# Designing a minibinder for 5-formyltetrahydrofolate cyclo-ligase

The target is 5-formyltetrahydrofolate cyclo-ligase from unclassified Oscillospiraceae.

Target sequence: MAAKKEIRQRLLAMRSACPKEERTRQSADIARQVLAHPAYHSCGTLFSYVPFRQEVDTWPVMRTALAEGKTVALPKVEGREMTFYRITGEADLAPGSFGILEPKESCPAIWPAAGDVMLLPGAAFDREGHRIGYGGGYYDRYLEQYPVPVKLGICFAFQLVDAIPAETFDQAADVVICPHTDHMREELQ

Starting binder sequence: MDEFLKLVKKLNPEQVLEFVEHAEEEYGFFFMPTSNPEDMKIQFEVEFDEIDELKEDGFIEELLQ

Predicted structure:
Amino acid sequence: MAAKKEIRQRLLAMRSACPKEERTRQSADIARQVLAHPAYHSCGTLFSYVPFRQEVDTWPVMRTALAEGKTVALPKVEGREMTFYRITGEADLAPGSFGILEPKESCPAIWPAAGDVMLLPGAAFDREGHRIGYGGGYYDRYLEQYPVPVKLGICFAFQLVDAIPAETFDQAADVVICPHTDHMREELQ
Amino acid sequence: MDEFLKLVKKLNPEQVLEFVEHAEEEYGFFFMPTSNPEDMKIQFEVEFDEIDELKEDGFIEELLQ
Repeated sequence: MAAKKEIRQRLLAMRSACPKEERTRQSADIARQVLAHPAYHSCGTLFSYVPFRQEVDTWPVMRTALAEGKTVALPKVEGREMTFYRITGEADLAPGSFGILEPKESCPAIWPAAGDVMLLPGAAFDREGHRIGYGGGYYDRYLEQYPVPVKLGICFAFQLVDAIPAETFDQAADVVICPHTDHMREELQ
Repeated sequence: MDEFLKLVKKLNPEQVLEFVEHAEEEYGFFFMPTSNPEDMKIQFEVEFDEIDELKEDGFIEELLQ
């Protein structure tokens, strides 16, 4: 298996092939797949994240979940800890220093329960659900302490790689959802 | 204390964001989004495969001039 540094270098080289307009299209495709997934349909709480910069846009999924009466939980980082908080709408968010929206202090903390689903971000995934996460290990530490029943890894096409070396403490996705670019190729057959 | 980490601690909020963007654009690092600049700095305490190159490219020193 390739070292994580080599994978990161390949992703950096491939990033230019996925400009903003393409990322928007792929995010819409990913959102449709999440909303169609059986785990999402049956879940009471969706553990998501506020998209930042070049992340998959989770807003279509979150807005739909709220409109359907589901609970949405979003993270706030404080030091080395990450805690999820329940929101009832976008008004429960406030910008911090970098313009990153976070739950307001009035939002109650919430923890995973049976039937809950997490949208799991990452820098890269493989088809077995292995993941290169973000710096700091926040999701890995959180999931070690608070397991989520179903983790849907979401990524752009260029972030899906052949193989990622997994270590004992790395948290994997249960299902990886990426764009139907393979579907487009199938249609051309 | 790691001399690099001492420099990171000196960055003001605008400089932290600029340094993170540099690390992302030049070396492909991925950072957990956080609203607090000090929490962003903590992420440099985690070992990255290419951190020696980031330490030695002179960019953080240019920011702190």

All structures and binding effects described here come from computer prediction, not laboratory measurement.

## Round 1

Problem: Binder Val46, in a helix, rests against target Gly136. What follows from changing valine 46 to leucine?

Solution: Predicted affinity is higher, and this becomes the working design. Leu46 keeps Gly136 and also reaches target Tyr138. Its extra length probably lets it bury nonpolar surface against that ring.

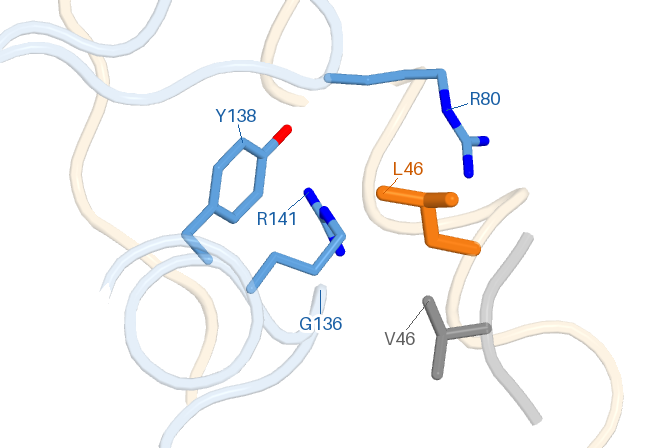
Valine 46 to leucine near target Gly136 and Tyr138, with the old side chain gray, the new one orange and target residues blue. Here and below, any dashes link polar atoms that lie close in one sampled model; the discussion ignores those that don't recur across predictions.

## Round 2

Problem: Binder Gly28 grazes target Arg8 and Leu12, and Glu50 grazes target Met1. How do glycine 28 to methionine and glutamate 50 to valine fare together?

Solution: Computed binding goes down, so both are dropped. Met28 lies against target Arg8, Leu11 and Leu12, while Val50 only brushes Arg8. The binder shifts, and its Phe30 loses a backbone hydrogen bond to target Gly135. Added bulk may displace the loop, though neither mutation is tested alone.

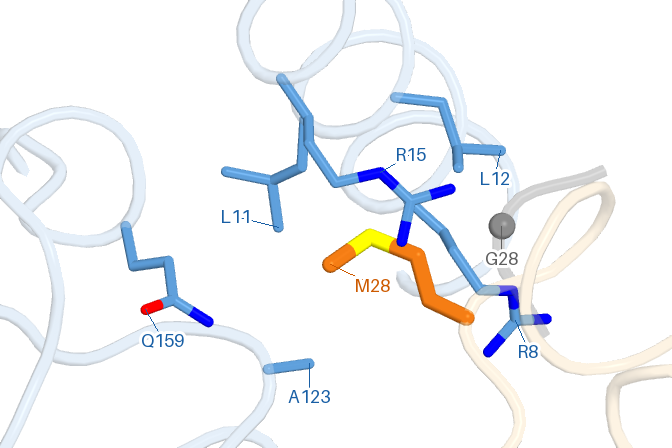
Glycine 28 to methionine, with target Arg8, Leu11 and Leu12.

## Round 3

Problem: Binder Pro13, in a helix, makes glancing contact with target Phe98. Does proline 13 to alanine matter?

Solution: Predicted binding is essentially unchanged, and proline stays. Alanine meets Phe98 just as lightly, suggesting that neither small side chain contributes much.

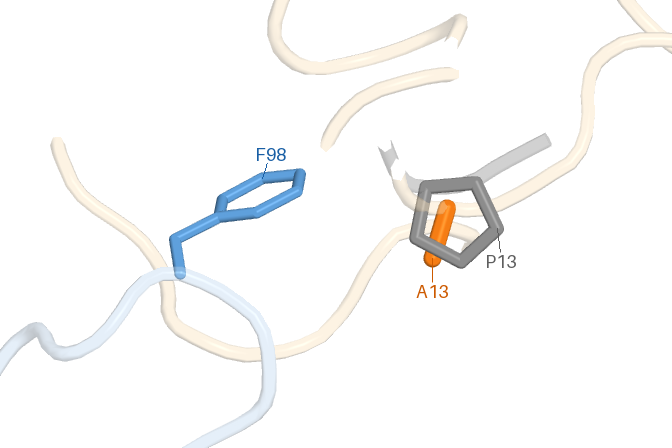
Proline 13 to alanine, with target Phe98.

## Round 4

Problem: Binder Leu17 leans on target Phe98, and the backbone of Glu25, in the same helix, hydrogen-bonds to target Arg15. What do leucine 17 to methionine and glutamate 25 to phenylalanine do?

Solution: Computed binding holds about level, and neither is adopted. Both contacts survive, plausibly because methionine is nonpolar like leucine and a backbone bond needs no particular side chain.

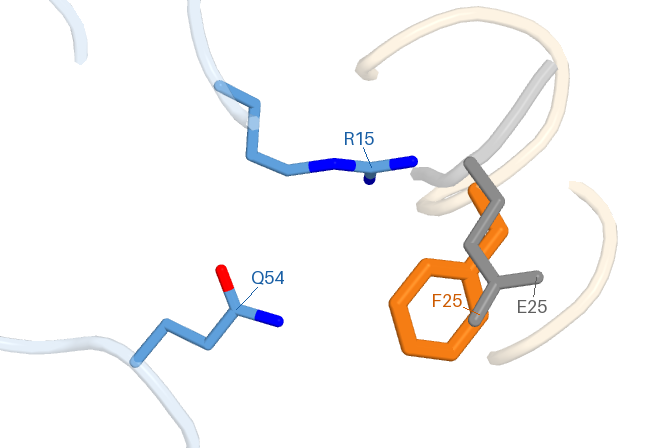
Glutamate 25 to phenylalanine, with target Arg15 and Gln54.

## Round 5

Problem: Binder Pro13 brushes target Phe98, Val16 sits against it, and loop residue Phe29 lies along target Arg8. What is the effect of proline 13 to isoleucine, valine 16 to tyrosine and phenylalanine 29 to aspartate?

Solution: The calculation disfavors the trio, which is discarded. Ile13 meets Phe98 more fully and Asp29 forms a salt bridge with Arg8, but binder Tyr16 and Leu17 are now off Phe98. The lost nonpolar packing may outweigh an exposed charge pair.

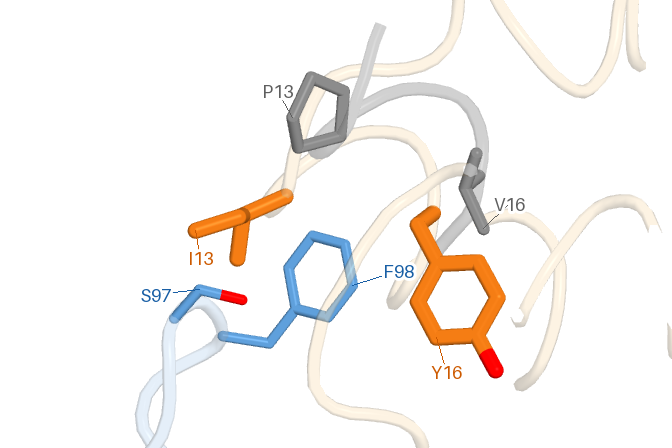
Proline 13 to isoleucine and valine 16 to tyrosine, with target Ser97 and Phe98.

## Round 6

Problem: With binder Pro13 still grazing target Phe98 and Phe29 against target Arg8, what comes of proline 13 to alanine plus phenylalanine 29 to leucine?

Solution: Predicted affinity stays about the same, as does the working design. Ala13 again only brushes Phe98, and Leu29 takes over the Arg8 contact. An aromatic ring seems unnecessary at position 29.

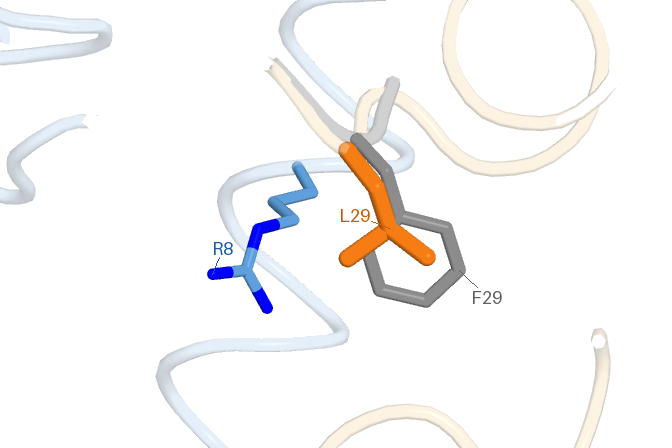
Phenylalanine 29 to leucine, with target Arg8.

## Round 7

Problem: Binder Leu17 touches target Phe98, while Phe59, in the last helix, has no lasting contact with the target. How does leucine 17 to glutamate with phenylalanine 59 to tyrosine compare?

Solution: Predicted binding is improved, and both mutations join the working design. Glu17 still lies against Phe98, and Tyr59 remains off the interface. The contacts do not explain the gain or show which mutation supplies it.

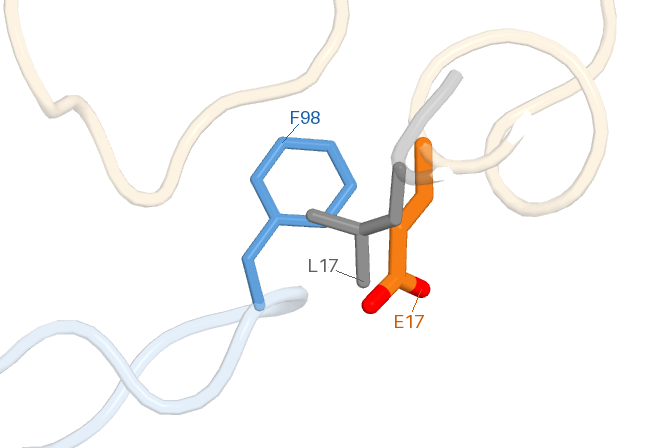
Leucine 17 to glutamate, with target Phe98.

## Round 8

Problem: Binder Leu46 nestles against target Gly136 and Tyr138, and helical Asp52 has no regular target partner. What happens with leucine 46 to methionine and aspartate 52 to glycine?

Solution: Predicted affinity is much lower, and the pair is rejected. Met46 keeps both contacts and adds target Arg80, but binder Tyr27 and Glu53 lose their bonds to target Arg8. Glycine may loosen the short helix that carries Glu53, although methionine could share the blame.

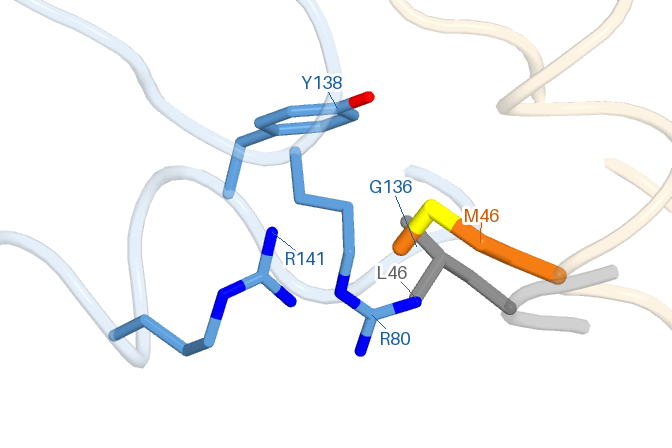
Leucine 46 to methionine, with target Arg80, Gly136 and Tyr138.

## Round 9

Problem: Binder Glu17 rests on target Phe98, and Leu46 on target Gly136 and Tyr138. Where do glutamate 17 to leucine and leucine 46 to tyrosine leave the design?

Solution: The variant is inferior by the score and is set aside. Leu17 retains Phe98, while Tyr46 keeps Gly136 but trades Tyr138 for a hydrogen bond to target Arg141. The ring may fit less well than leucine, or undoing a mutation from round 7 may be the cost.

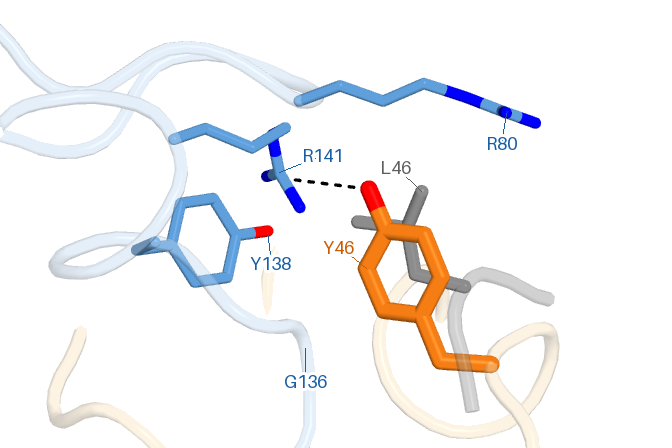
Leucine 46 to tyrosine, with target Gly136, Tyr138 and Arg141.

## Round 10

Problem: Binder Lys6 and Phe19 make no consistent target contact. Glu47 lies against target Gly135 and Gly136, hydrogen-bonding to the latter's backbone. What results from lysine 6 to glutamate, phenylalanine 19 to leucine and glutamate 47 to methionine?

Solution: Computed binding goes up, and all three enter the working design. Glu6 and Leu19 stay off the interface, Met47 only skims target Tyr134, Gly135 and Gly136, and binder Leu46 gains target Arg80. Removing a charge from beside the glycine loop may help, but the contacts offer no clear explanation.

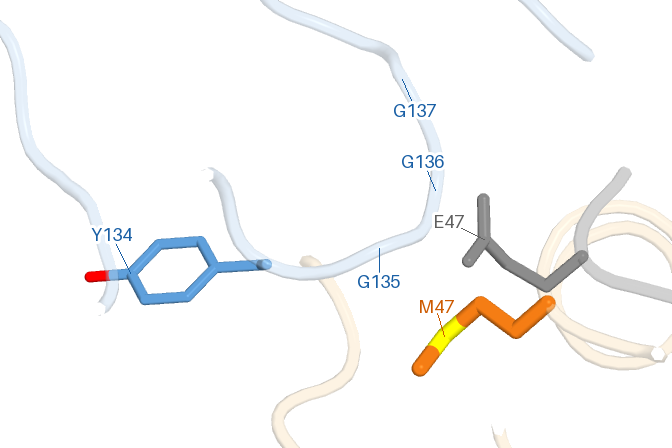
Glutamate 47 to methionine, with target Tyr134, Gly135 and Gly136.

## Round 11

Problem: Binder loop residue Met32 fits among target Val77, Tyr138 and Tyr139. Binder Asn36 grazes target Phe98, and Met40 presses against it. What do methionine 32 to tyrosine, asparagine 36 to isoleucine and methionine 40 to leucine produce?

Solution: The set is strongly disfavored by the calculation and is not kept. The model cannot place this binder reliably, so its contacts are unknown. Tyrosine may be a poor shape for the pocket, but any of the three could be responsible.

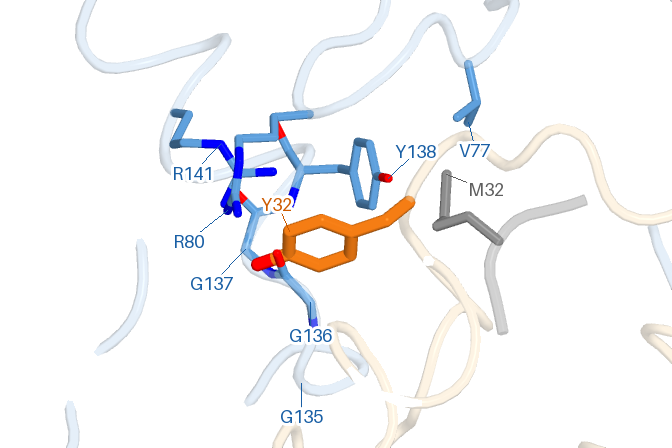
Methionine 32 to tyrosine, overlaid on the working design's pose, with target Val77 and Tyr138.

## Round 12

Problem: Binder Ile51, in a loop, has no persistent target contact. What does isoleucine 51 to leucine change?

Solution: Predicted binding is about the same, so isoleucine remains. Leu51 just brushes target Lys5, and a swap between similar side chains at the periphery probably alters little.

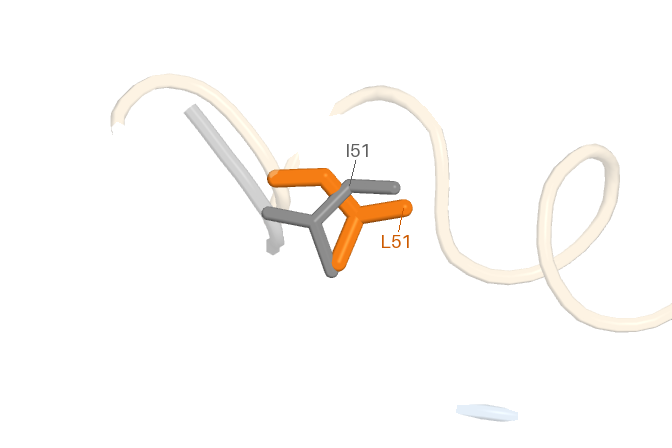
Isoleucine 51 to leucine, with no target residue near enough to draw.

## Round 13

Problem: Binder Glu17 contacts target Phe98, loop residue Phe30 contacts target Phe52, Glu55 and Tyr134, and Leu46 contacts target Arg80 and Tyr138. How do glutamate 17 to asparagine, phenylalanine 30 to tyrosine and leucine 46 to tyrosine perform?

Solution: Predicted affinity is lower, and the working design stands. Asn17 and Tyr46 add hydrogen bonds to target Arg53 and Arg80, respectively. Tyr30 leaves Phe52 and Glu55 for target Ala123 and a backbone bond with target Gly135. The new polar contacts may not repay the cost of shedding water and rearranging the packing.

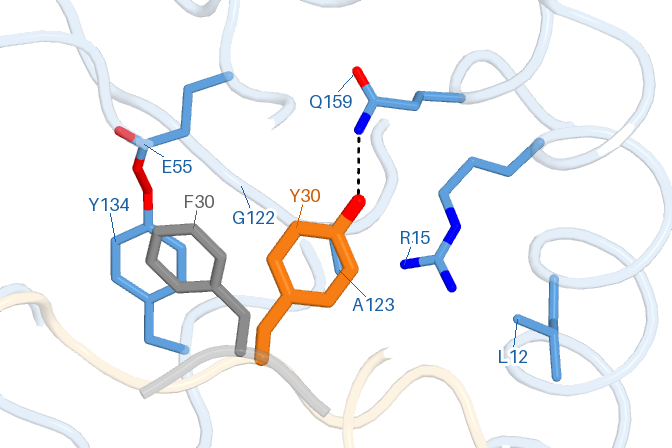
Phenylalanine 30 to tyrosine, with target Glu55, Ala123 and Tyr134.

## Round 14

Problem: Binder Phe30 sits against target Phe52, Glu55 and Tyr134, and Met32 against target Val77, Tyr138 and Tyr139. What follows from phenylalanine 30 to aspartate and methionine 32 to isoleucine?

Solution: Predicted binding is reduced, so neither is retained. Ile32 keeps methionine's partners and adds Tyr134. Asp30 gains a salt bridge to target Arg15 and a backbone bond to target Gly135 but gives up Phe52 and Glu55. A charge may substitute poorly for the ring, though isoleucine's branching could also matter.

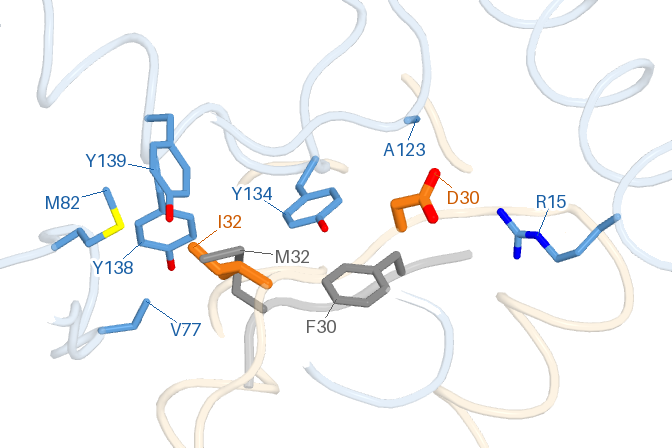
Methionine 32 to isoleucine and phenylalanine 30 to aspartate, with target Arg15, Val77, Tyr134 and Tyr138.

## Round 15

Problem: Binder Phe30 touches target Phe52, Glu55 and Tyr134, while Thr34, in the same loop, touches target Val77. What is the result of phenylalanine 30 to glycine with threonine 34 to serine?

Solution: Computed binding goes down, and both are dropped. Gly30 only skims target Leu12 and Tyr134, while Ser34 hydrogen-bonds to target Ser97 and the Val77 backbone. These bonds probably cannot offset the missing ring and a more flexible loop.

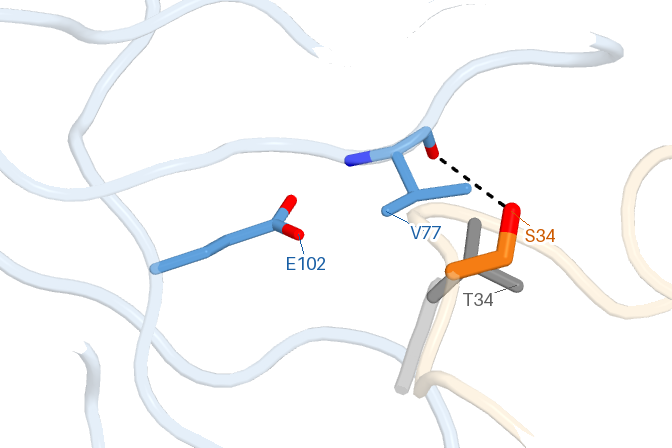
Threonine 34 to serine, with target Val77 and Glu102.

## Round 16

Problem: Binder Phe31 grazes target Phe52, Met32 lies among target Val77, Tyr138 and Tyr139, and Glu50 forms a salt bridge with target Arg8. How do phenylalanine 31 to tyrosine, methionine 32 to leucine and glutamate 50 to aspartate fare?

Solution: This variant is far inferior by the score and is rejected. Tyr31 meets Phe52 more fully and Leu32 adds target Tyr134, but the shorter Asp50 loses Arg8. Binder Ser35 also loses its contact with target Gly96 and its backbone bond to target Glu102. A reseated loop and the broken salt bridge may both contribute.

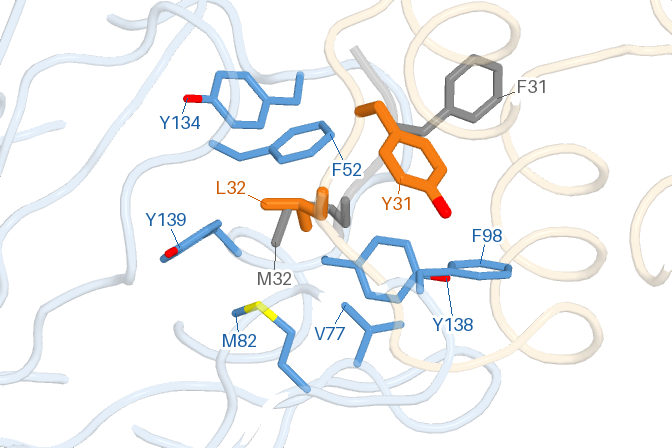
Methionine 32 to leucine and phenylalanine 31 to tyrosine, with target Phe52, Val77 and Tyr138.

## The final design

The best design overall comes from round 10 and carries Glu6, Glu17, Leu19, Leu46, Met47 and Tyr59. Its predicted binding is far better than the starting binder's, and its interface is modelled with confidence.

Final binder sequence: MDEFLELVKKLNPEQVEELVEHAEEEYGFFFMPTSNPEDMKIQFELMFDEIDELKEDGYIEELLQ

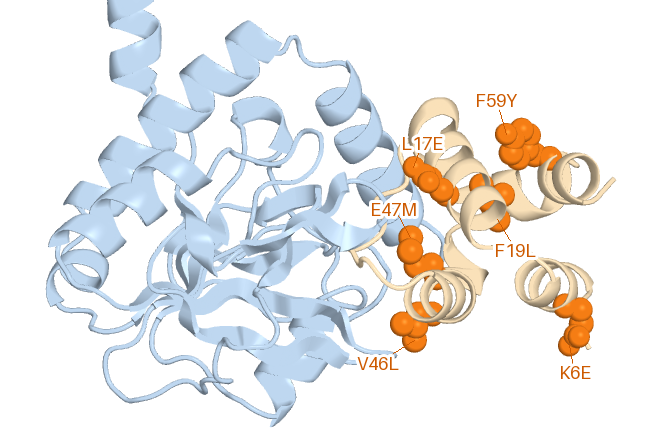
The final complex, with the target pale blue, the binder pale orange and side chains that differ from the start as orange spheres.

## What this target wants

The predictions favor a binder loop that lays nonpolar side chains on the target's aromatic surface: Phe30 against target Phe52 and Tyr134, Met32 among target Val77, Tyr138 and Tyr139, and Pro33 against target Phe52 and Ile100. Every variant replacing Phe30 or Met32 is disfavored, though always with other mutations present. Binder Ser35 supplies hydrogen bonds to target Ser97 and Glu102.

In the following helix, binder Pro37 and Met40 cover target Phe98. Position 46 favors leucine against target Tyr138, the only gain traced to a single mutation. Acidic binder residues Glu24, Glu45, Glu50 and Asp52 pair with target Arg53, Arg80, Arg8 and Lys5, respectively. Binder positions 13, 25, 29 and 51 tolerate at least some substitutions.

The calculations suggest avoiding tyrosine at binder position 46, glycine at 52, bulk at 28 and shorter side chains at 50, although each is tested only in combination. They also warn against trading nonpolar packing for extra hydrogen bonds or salt bridges, which repeatedly accompanies lower predicted affinity.